# A helical minibinder for serine acetyltransferase

The site on this serine acetyltransferase from Pseudomonadota posed a mixed chemical problem. Leucines, isoleucines and aromatic rings lay among arginines, so a binder had to cover oily surface while accommodating positive charge. All structures and binding effects described here were computed, and none was measured.

Target: MSFIALRRGVWRYNMPRILHITRTLLIGRASARISLLVTLMQEARRRRYSLLARWCASRLERYGNYISPHAKIGRRLKLPHPTSIVIGEGVIIGDDVTIYQNVTLGGRVLGDWKKGNYPEIAENTVIFAGAVIVGKVRIGRNCVVGANSVVTANIPDNATAVGAPARIIKIKAEAQKET

Starting binder: DDDDDDDDEDLVREAFEAIDALGEENGVSDPDERLELMLKYAAASSGSSGENADELWRRVFEIIQSR

Computed backbone of the complex, before any changes:
Amino acid sequence: MSFIALRRGVWRYNMPRILHITRTLLIGRASARISLLVTLMQEARRRRYSLLARWCASRLERYGNYISPHAKIGRRLKLPHPTSIVIGEGVIIGDDVTIYQNVTLGGRVLGDWKKGNYPEIAENTVIFAGAVIVGKVRIGRNCVVGANSVVTANIPDNATAVGAPARIIKIKAEAQKET
Amino acid sequence: DDDDDDDDEDLVREAFEAIDALGEENGVSDPDERLELMLKYAAASSGSSGENADELWRRVFEIIQSR
């Protein structure tokens, strides 16, 4: 009796949360579903739920987004227009990053996947539509990567980079938190 | 952007914690088997929070089976 009651009690407490996840995935807005799928995929990967992680990746592909379950993506990833986004398996993304549509984060040359040459994006960085960030590069925290930019070199913290090839057009002073 | 906040990460973490606790209580250590256990338990728990819960789980099973 006690084992059965305990399992039912714990399950009833968490059932609404699991139902909310399920409802969002089935009938939620596309942006909400895609954001939840990324979060679900990352947690499933961390807990070694490999079938679920692969399922999430497959669902993301149906929305035109190729996001590897092996990419390491931080909290609160924002995808305002989640379509045609590519995130390769070795990519590392920090917390509070925003990625617009048609962005590619991946290897620069054939064979980079064997060498682990993938971008790292630090927290609070915004990557505007169509940007291509490839190879073993680090984009610092609080950066802005302009639309359709091609980044193949490191970008320091607090920088704005634009163009193809990308050039740094300004660097904001650290700790500017006026709002 | 009102749909991509801290609540989603917490929600997902809490769901997995429950699934892992269920697995531990039943002597199941393999994550994929824990997921199967969760699905069976959800089906067996039908009706406890209302008929809408049962319908959602039925649709989830159908989608997973068809894919």

Each variant was compared with the parent sequence, the best design up to that point. Swaps were always in the binder, and the residues named as their contacts belong to the target.

## The first helix and amino terminus

The first variant had tyrosine in place of Arg13, histidine in place of Phe16 and valine in place of Ala53. Arg13 had sat near the like-charged Arg75, Ala53 had grazed Leu19, and Phe16 had lain among Leu40, Glu43, Ala44, Arg47, Tyr49 and Leu52. Predicted binding was far weaker, and no reliable pose emerged. Polar histidine may have suited that largely oily pocket poorly, though the swaps could not be separated.

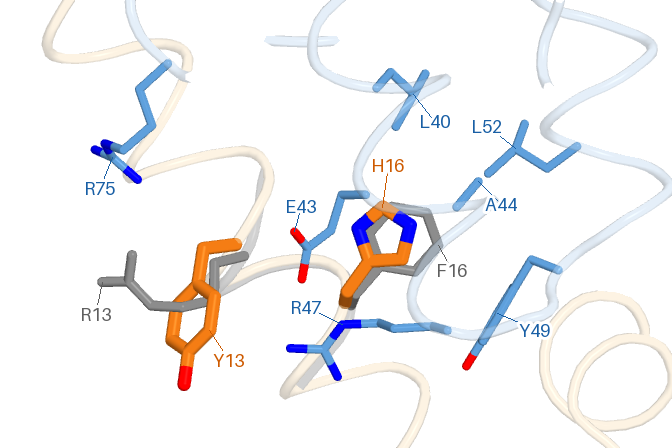
Histidine in place of Phe16 and tyrosine in place of Arg13 near target Leu40, Tyr49 and Arg75, with old side chains gray, new ones orange and target residues blue. Only one of the repeated predictions is pictured each time, with dashes for its possible hydrogen bonds; the description keeps to bonds found in a majority of the models.

Next came phenylalanine in place of Asp3, glutamine in place of Ser45 and leucine in place of Val60. Asp3 had lacked a steady partner, Ser45 had brushed Trp11 and Met15, and Val60 had touched Thr22. The combination was predicted to improve binding and became the parent sequence. The new ring met Pro16 and Arg17, Gln45 skimmed Trp11, Leu60 kept Thr22, and binder Glu25 gained a salt bridge to Arg7. Extra buried surface may have helped.

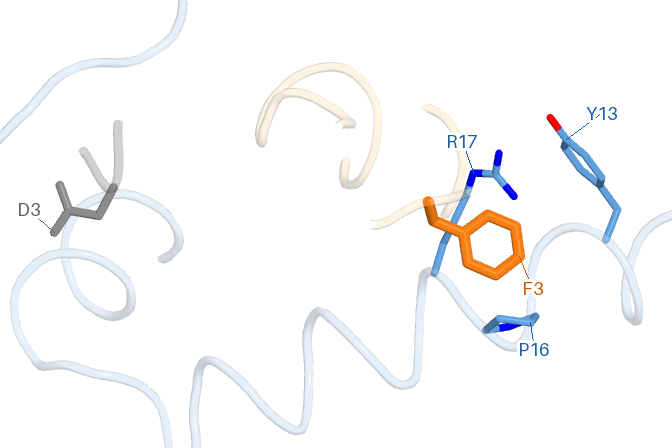
Phenylalanine in place of Asp3 by target Tyr13, Pro16 and Arg17, with the old binder overlaid on the new pose.

Another variant carried leucine in place of Phe16, isoleucine in place of Leu60 and leucine in place of Ile64. Phe16 had occupied its pocket, Leu60 had touched Thr22, and Ile64 had no lasting contact. These swaps were predicted to impair binding severely, leaving no dependable pose. Both variants lacking Phe16 had lost their pose, suggesting that the pocket favored a large nonpolar ring.

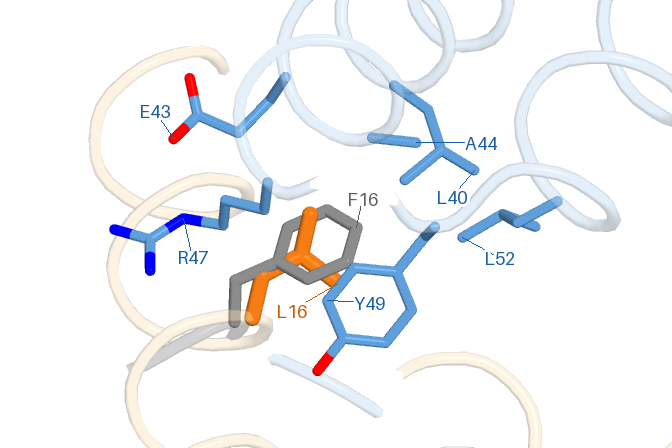
Leucine in place of Phe16 among target Leu40, Glu43, Ala44, Arg47, Tyr49 and Leu52.

## The third helix and its surroundings

Phenylalanine in place of Trp57 was paired with leucine in place of Ile63. Trp57 had rested against Met15, Ile18, Leu19 and Thr22, and Ile63 against Trp55. Predicted binding was much stronger, and both swaps were carried forward. Phe57 kept the same partners, Leu63 lightly touched Leu26 and Trp55, and binder Leu60 now reached Leu25 and Leu26. The smaller ring may have let the third helix settle more closely.

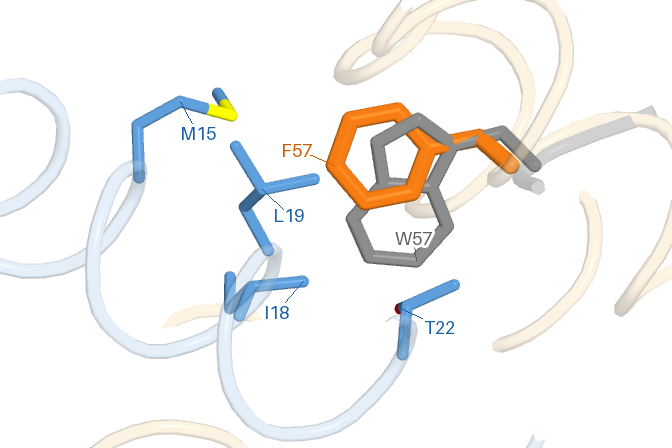
Phenylalanine in place of Trp57 against target Met15, Ile18, Leu19 and Thr22.

The following variant had tyrosine in place of Ala42, a second-helix residue touching Met15, and glutamine in place of terminal Arg67, which had sat near the like-charged Arg54. The pair was predicted to weaken binding. Tyr42 added Trp11 and Gln67 met Trp55, but binder Leu60 lost Leu25 and Ile64 lost Leu51. The bulky tyrosine perhaps nudged the binder off its seat.

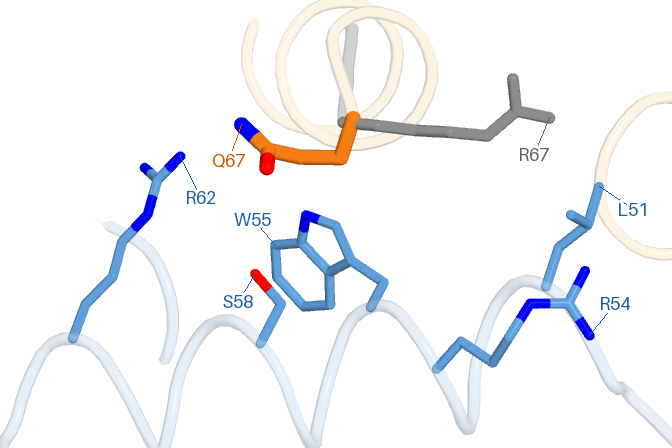
Glutamine in place of Arg67 near target Arg54, Trp55 and Ser58.

Aspartate in place of Phe57 came with glutamate in place of Arg59. Phe57 had covered the patch around Ile18 and Leu19, while Arg59 had only skimmed Leu26. Predicted binding was far weaker. Glu59 still skimmed Leu26, but Asp57 held no steady contact, and binder Met38 and Ala42 lost Ile18 and Met15, respectively. Burying a carboxylate against oily side chains is costly, the likeliest explanation.

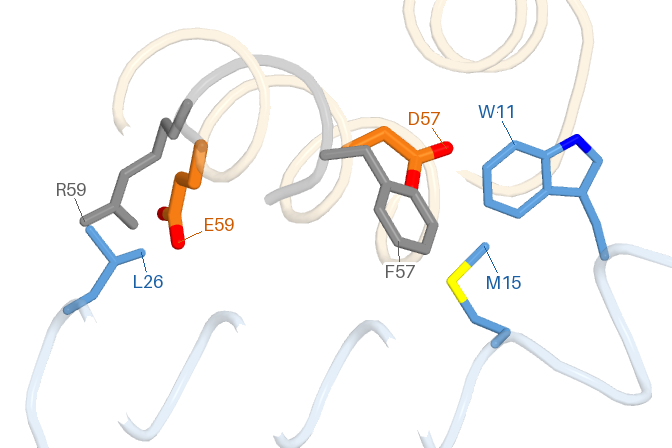
Aspartate in place of Phe57 and glutamate in place of Arg59 near target Trp11, Met15 and Leu26, with the old binder overlaid on the new pose.

Methionine in place of Phe57, on that same patch, accompanied leucine in place of Pro31, which had touched Arg48 and Tyr49. Together they were predicted to impair binding. Leu31 kept its partners, whereas Met57 lost Met15 and binder Leu60 lost Leu25. A flexible chain may have covered the patch less well than a ring, although losing the rigid proline could also have mattered.

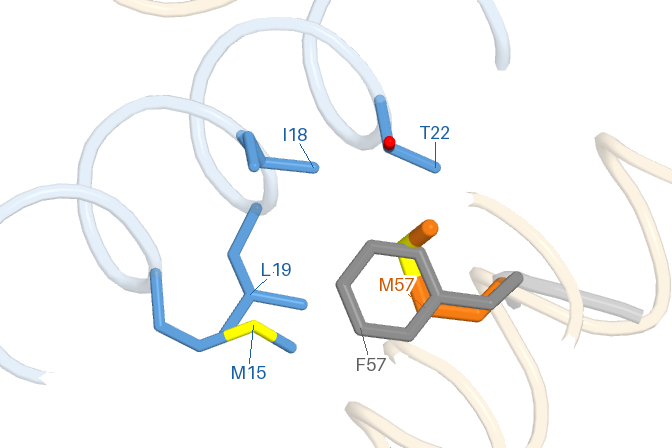
Methionine in place of Phe57 beside target Met15, Ile18, Leu19 and Thr22.

Glutamine in place of Arg67, near Arg54, returned with glutamate in place of Asp7, which had formed salt bridges with Arg75 and Arg76. Predicted binding was essentially unchanged, so the parent sequence stayed. Glu7 preserved the bridges, and Gln67 touched Trp55 and hydrogen-bonded to Ser58. Relieving the repulsion brought no net gain here.

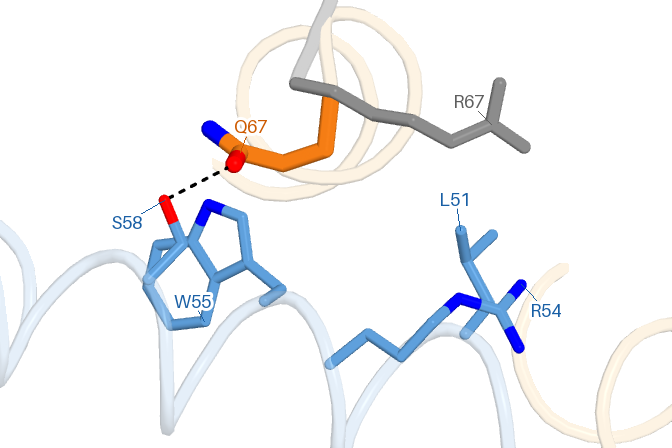
Glutamine in place of Arg67 among target Leu51, Arg54, Trp55 and Ser58.

One variant combined methionine in place of Ile19, which had touched Tyr49, with phenylalanine in place of Ile64, by then against Leu51, Leu52 and Trp55. Predicted binding stayed about level, and neither swap was kept. Both new residues retained the old partners, while nearby gains and losses apparently offset each other. These positions seemed to accept more than one nonpolar shape.

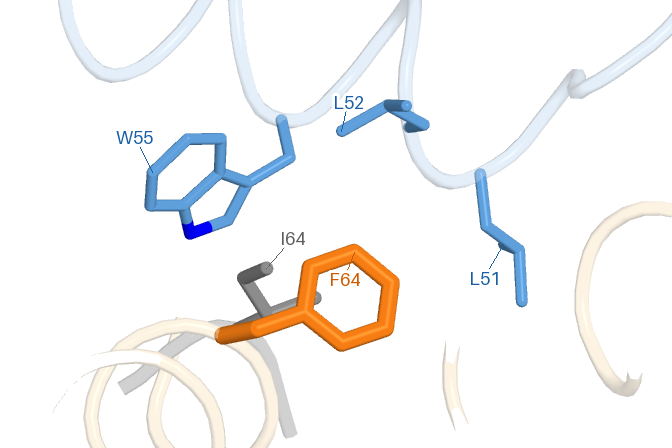
Phenylalanine in place of Ile64 against target Leu51, Leu52 and Trp55.

Glutamate in place of Asp7, the partner of Arg75 and Arg76, was then joined by tyrosine in place of Ala42, beside Met15. This pairing was predicted to weaken binding greatly. Tyr42 still touched Met15, but Glu7 had no stable partner, and binder Phe3 lost Pro16, Arg17 and His20. Glu7 had been tolerated earlier, so suspicion fell on crowding by the tyrosine.

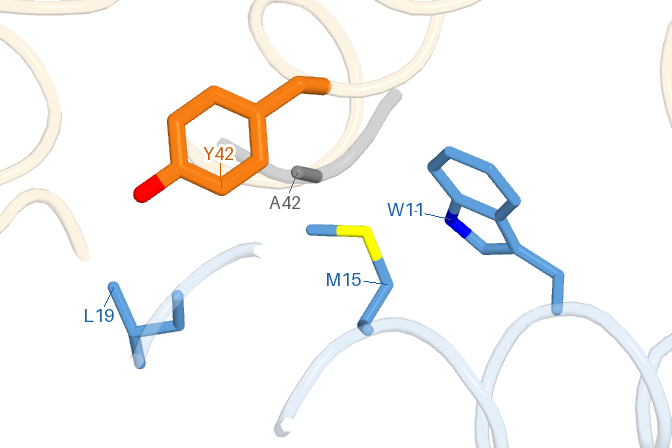
Tyrosine in place of Ala42 near target Trp11, Met15 and Leu19.

Next were tyrosine in place of Ile19, alanine in place of Gln45 and valine in place of Phe57. Ile19 had touched Tyr49, Gln45 had brushed Met15, and Phe57 had spanned the patch from Met15 to Thr22. Predicted binding was much weaker, with no trustworthy pose. Valine was plausibly too short for the patch and is also a poor helix former, but its effect was not isolated.

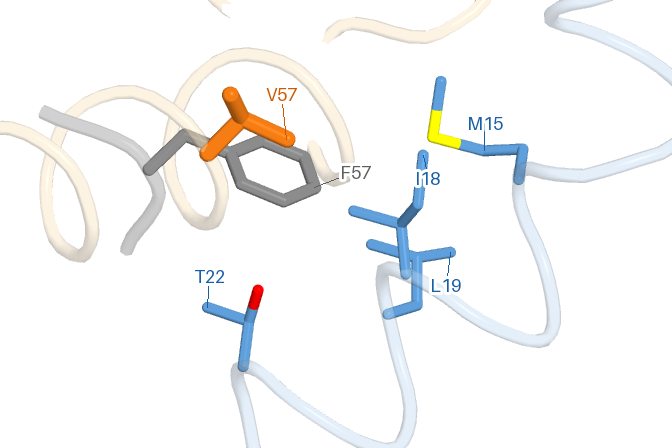
Valine in place of Phe57 facing target Met15, Ile18, Leu19 and Thr22.

## The edges of the first helix

Phenylalanine in place of Glu14, methionine in place of Leu22 and leucine in place of Glu25 were tried together. Glu14 had touched Tyr13 and formed a salt bridge with Arg17, Leu22 had met Trp11, and Glu25 had lain against Arg7. The set was predicted to impair binding sharply. Phe14 touched Arg17, Met22 shifted to Arg7 and Val10, and Leu25 met target Phe3, Leu6 and Arg7. The new nonpolar contacts probably could not repay the removal of acids beside arginines.

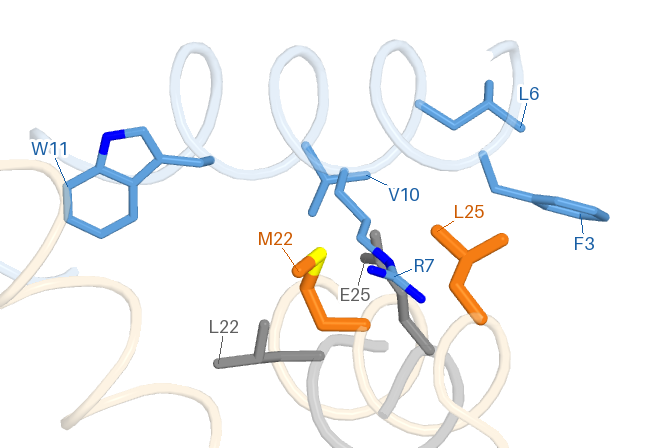
Leucine in place of Glu25 and methionine in place of Leu22 near target Phe3, Leu6, Arg7, Val10 and Trp11.

Glutamate in place of Asp8, which had touched Leu36 and Thr39, came with methionine in place of Leu35, which had touched Tyr49 and Leu52. Predicted binding hardly moved, and the parent sequence stood. The longer Glu8 hydrogen-bonded to Ser35 and Thr39, while Met35 kept only Tyr49. Hydrogen bonds often yield little when they merely replace bonds to water.

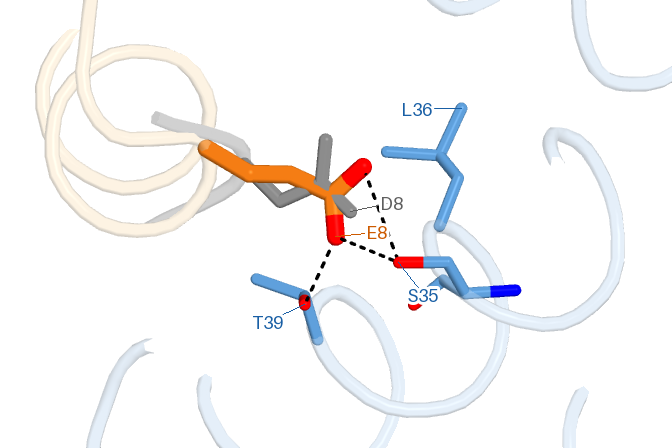
Glutamate in place of Asp8 beside target Ser35, Leu36 and Thr39.

Asparagine in place of Asp6, then without a steady partner, accompanied glutamate in place of Asp10, which had formed a salt bridge with Arg75. Predicted binding was comparable, and the swaps were set aside. Asn6 grazed Arg76, Glu10 had no lasting contact, and binder Asp7 lost its bridges to Arg75 and Arg76. These ion pairs therefore seemed to contribute little.

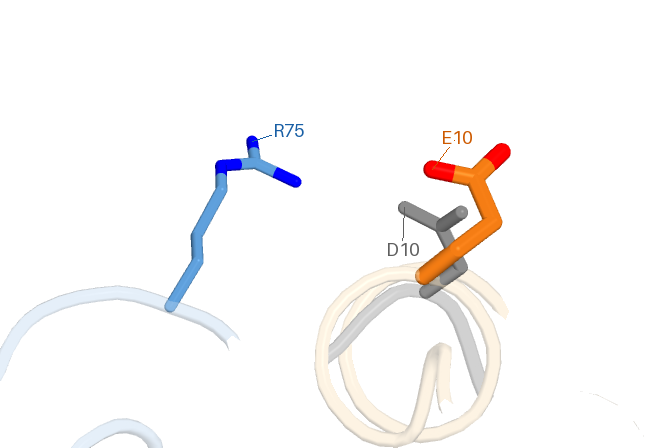
Glutamate in place of Asp10 near target Arg75.

## Leucine positions and the carboxyl terminus

A further variant had aspartate in place of Leu11 and glutamine in place of Leu60. Leu11 had lain against Arg17 and Ile21, and Leu60 against Thr22, Leu25, Leu26 and Trp55. Predicted binding was far weaker. Asp11 formed a salt bridge with Arg17 but lost Ile21, Gln60 retained only Leu26, and binder Phe3 lost its hold around Arg17. The added ion pair apparently could not replace the nonpolar packing.

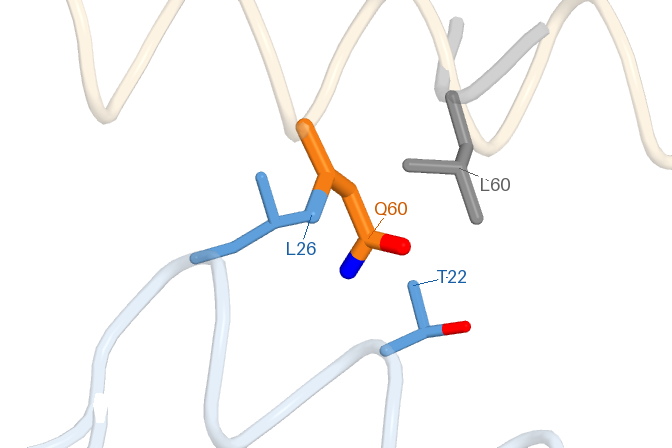
Glutamine in place of Leu60 by target Thr22 and Leu26, with the old binder overlaid on the new pose.

Valine in place of Leu35, which had touched Tyr49 and Leu52, was combined with glutamine in place of Arg67, near Arg54. The pair was predicted to strengthen binding and was kept. Val35 touched only Tyr49, and Gln67 met Trp55 and hydrogen-bonded to Ser58. Binder Asn26 newly reached target Phe3 and Ile4, hydrogen-bonding to the latter's backbone. Gln67 had brought no gain in other pairings, so the smaller valine may have allowed a useful shift, though neither swap was tested alone.

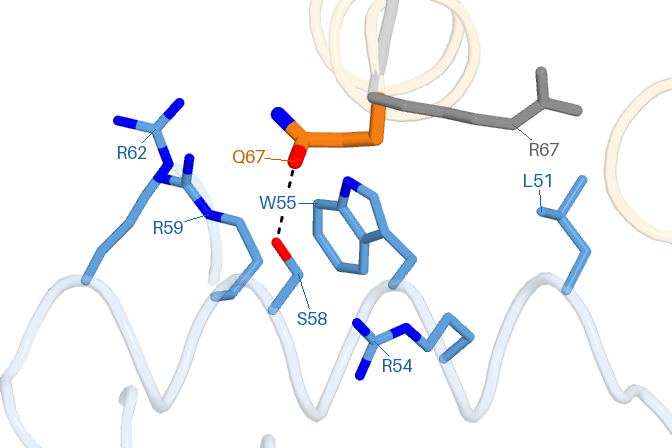
Glutamine in place of Arg67 near target Arg54, Trp55, Ser58 and Arg59.

## The whole interface

That variant was the best overall, with a confidently modelled interface and much stronger predicted binding than the start. It carried Phe3, Val35, Gln45, Phe57, Leu60, Leu63 and Gln67, although binder Phe3 no longer made a steady contact.

Final binder: DDFDDDDDEDLVREAFEAIDALGEENGVSDPDERVELMLKYAAAQSGSSGENADELFRRLFELIQSQ

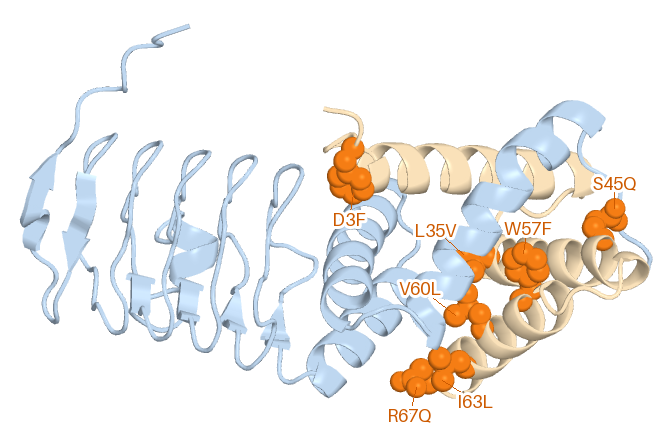
The final complex, with the target pale blue, the binder pale orange and side chains that differ from the start as orange spheres.

The predictions favored a binder seated on nonpolar anchors: Phe16 in the pocket around target Leu40, Tyr49 and Leu52, Phe57 against Ile18, Leu19 and Thr22, and Leu60 against Leu25 and Leu26. They also supported leucine at binder position 11, small residues at 35 and 42, and neutral glutamine at 67, always in combination with other choices.

Around these anchors, the best models kept binder Glu14 paired with target Arg17 and binder Asp20 with Arg47, while the bridges to Arg75 and Arg76 seemed dispensable. The predictions argued against polar residues on the oily patches, giving up the ring at 16 or 57, tyrosine at 42, and trading acids beside target arginines for hydrophobic side chains.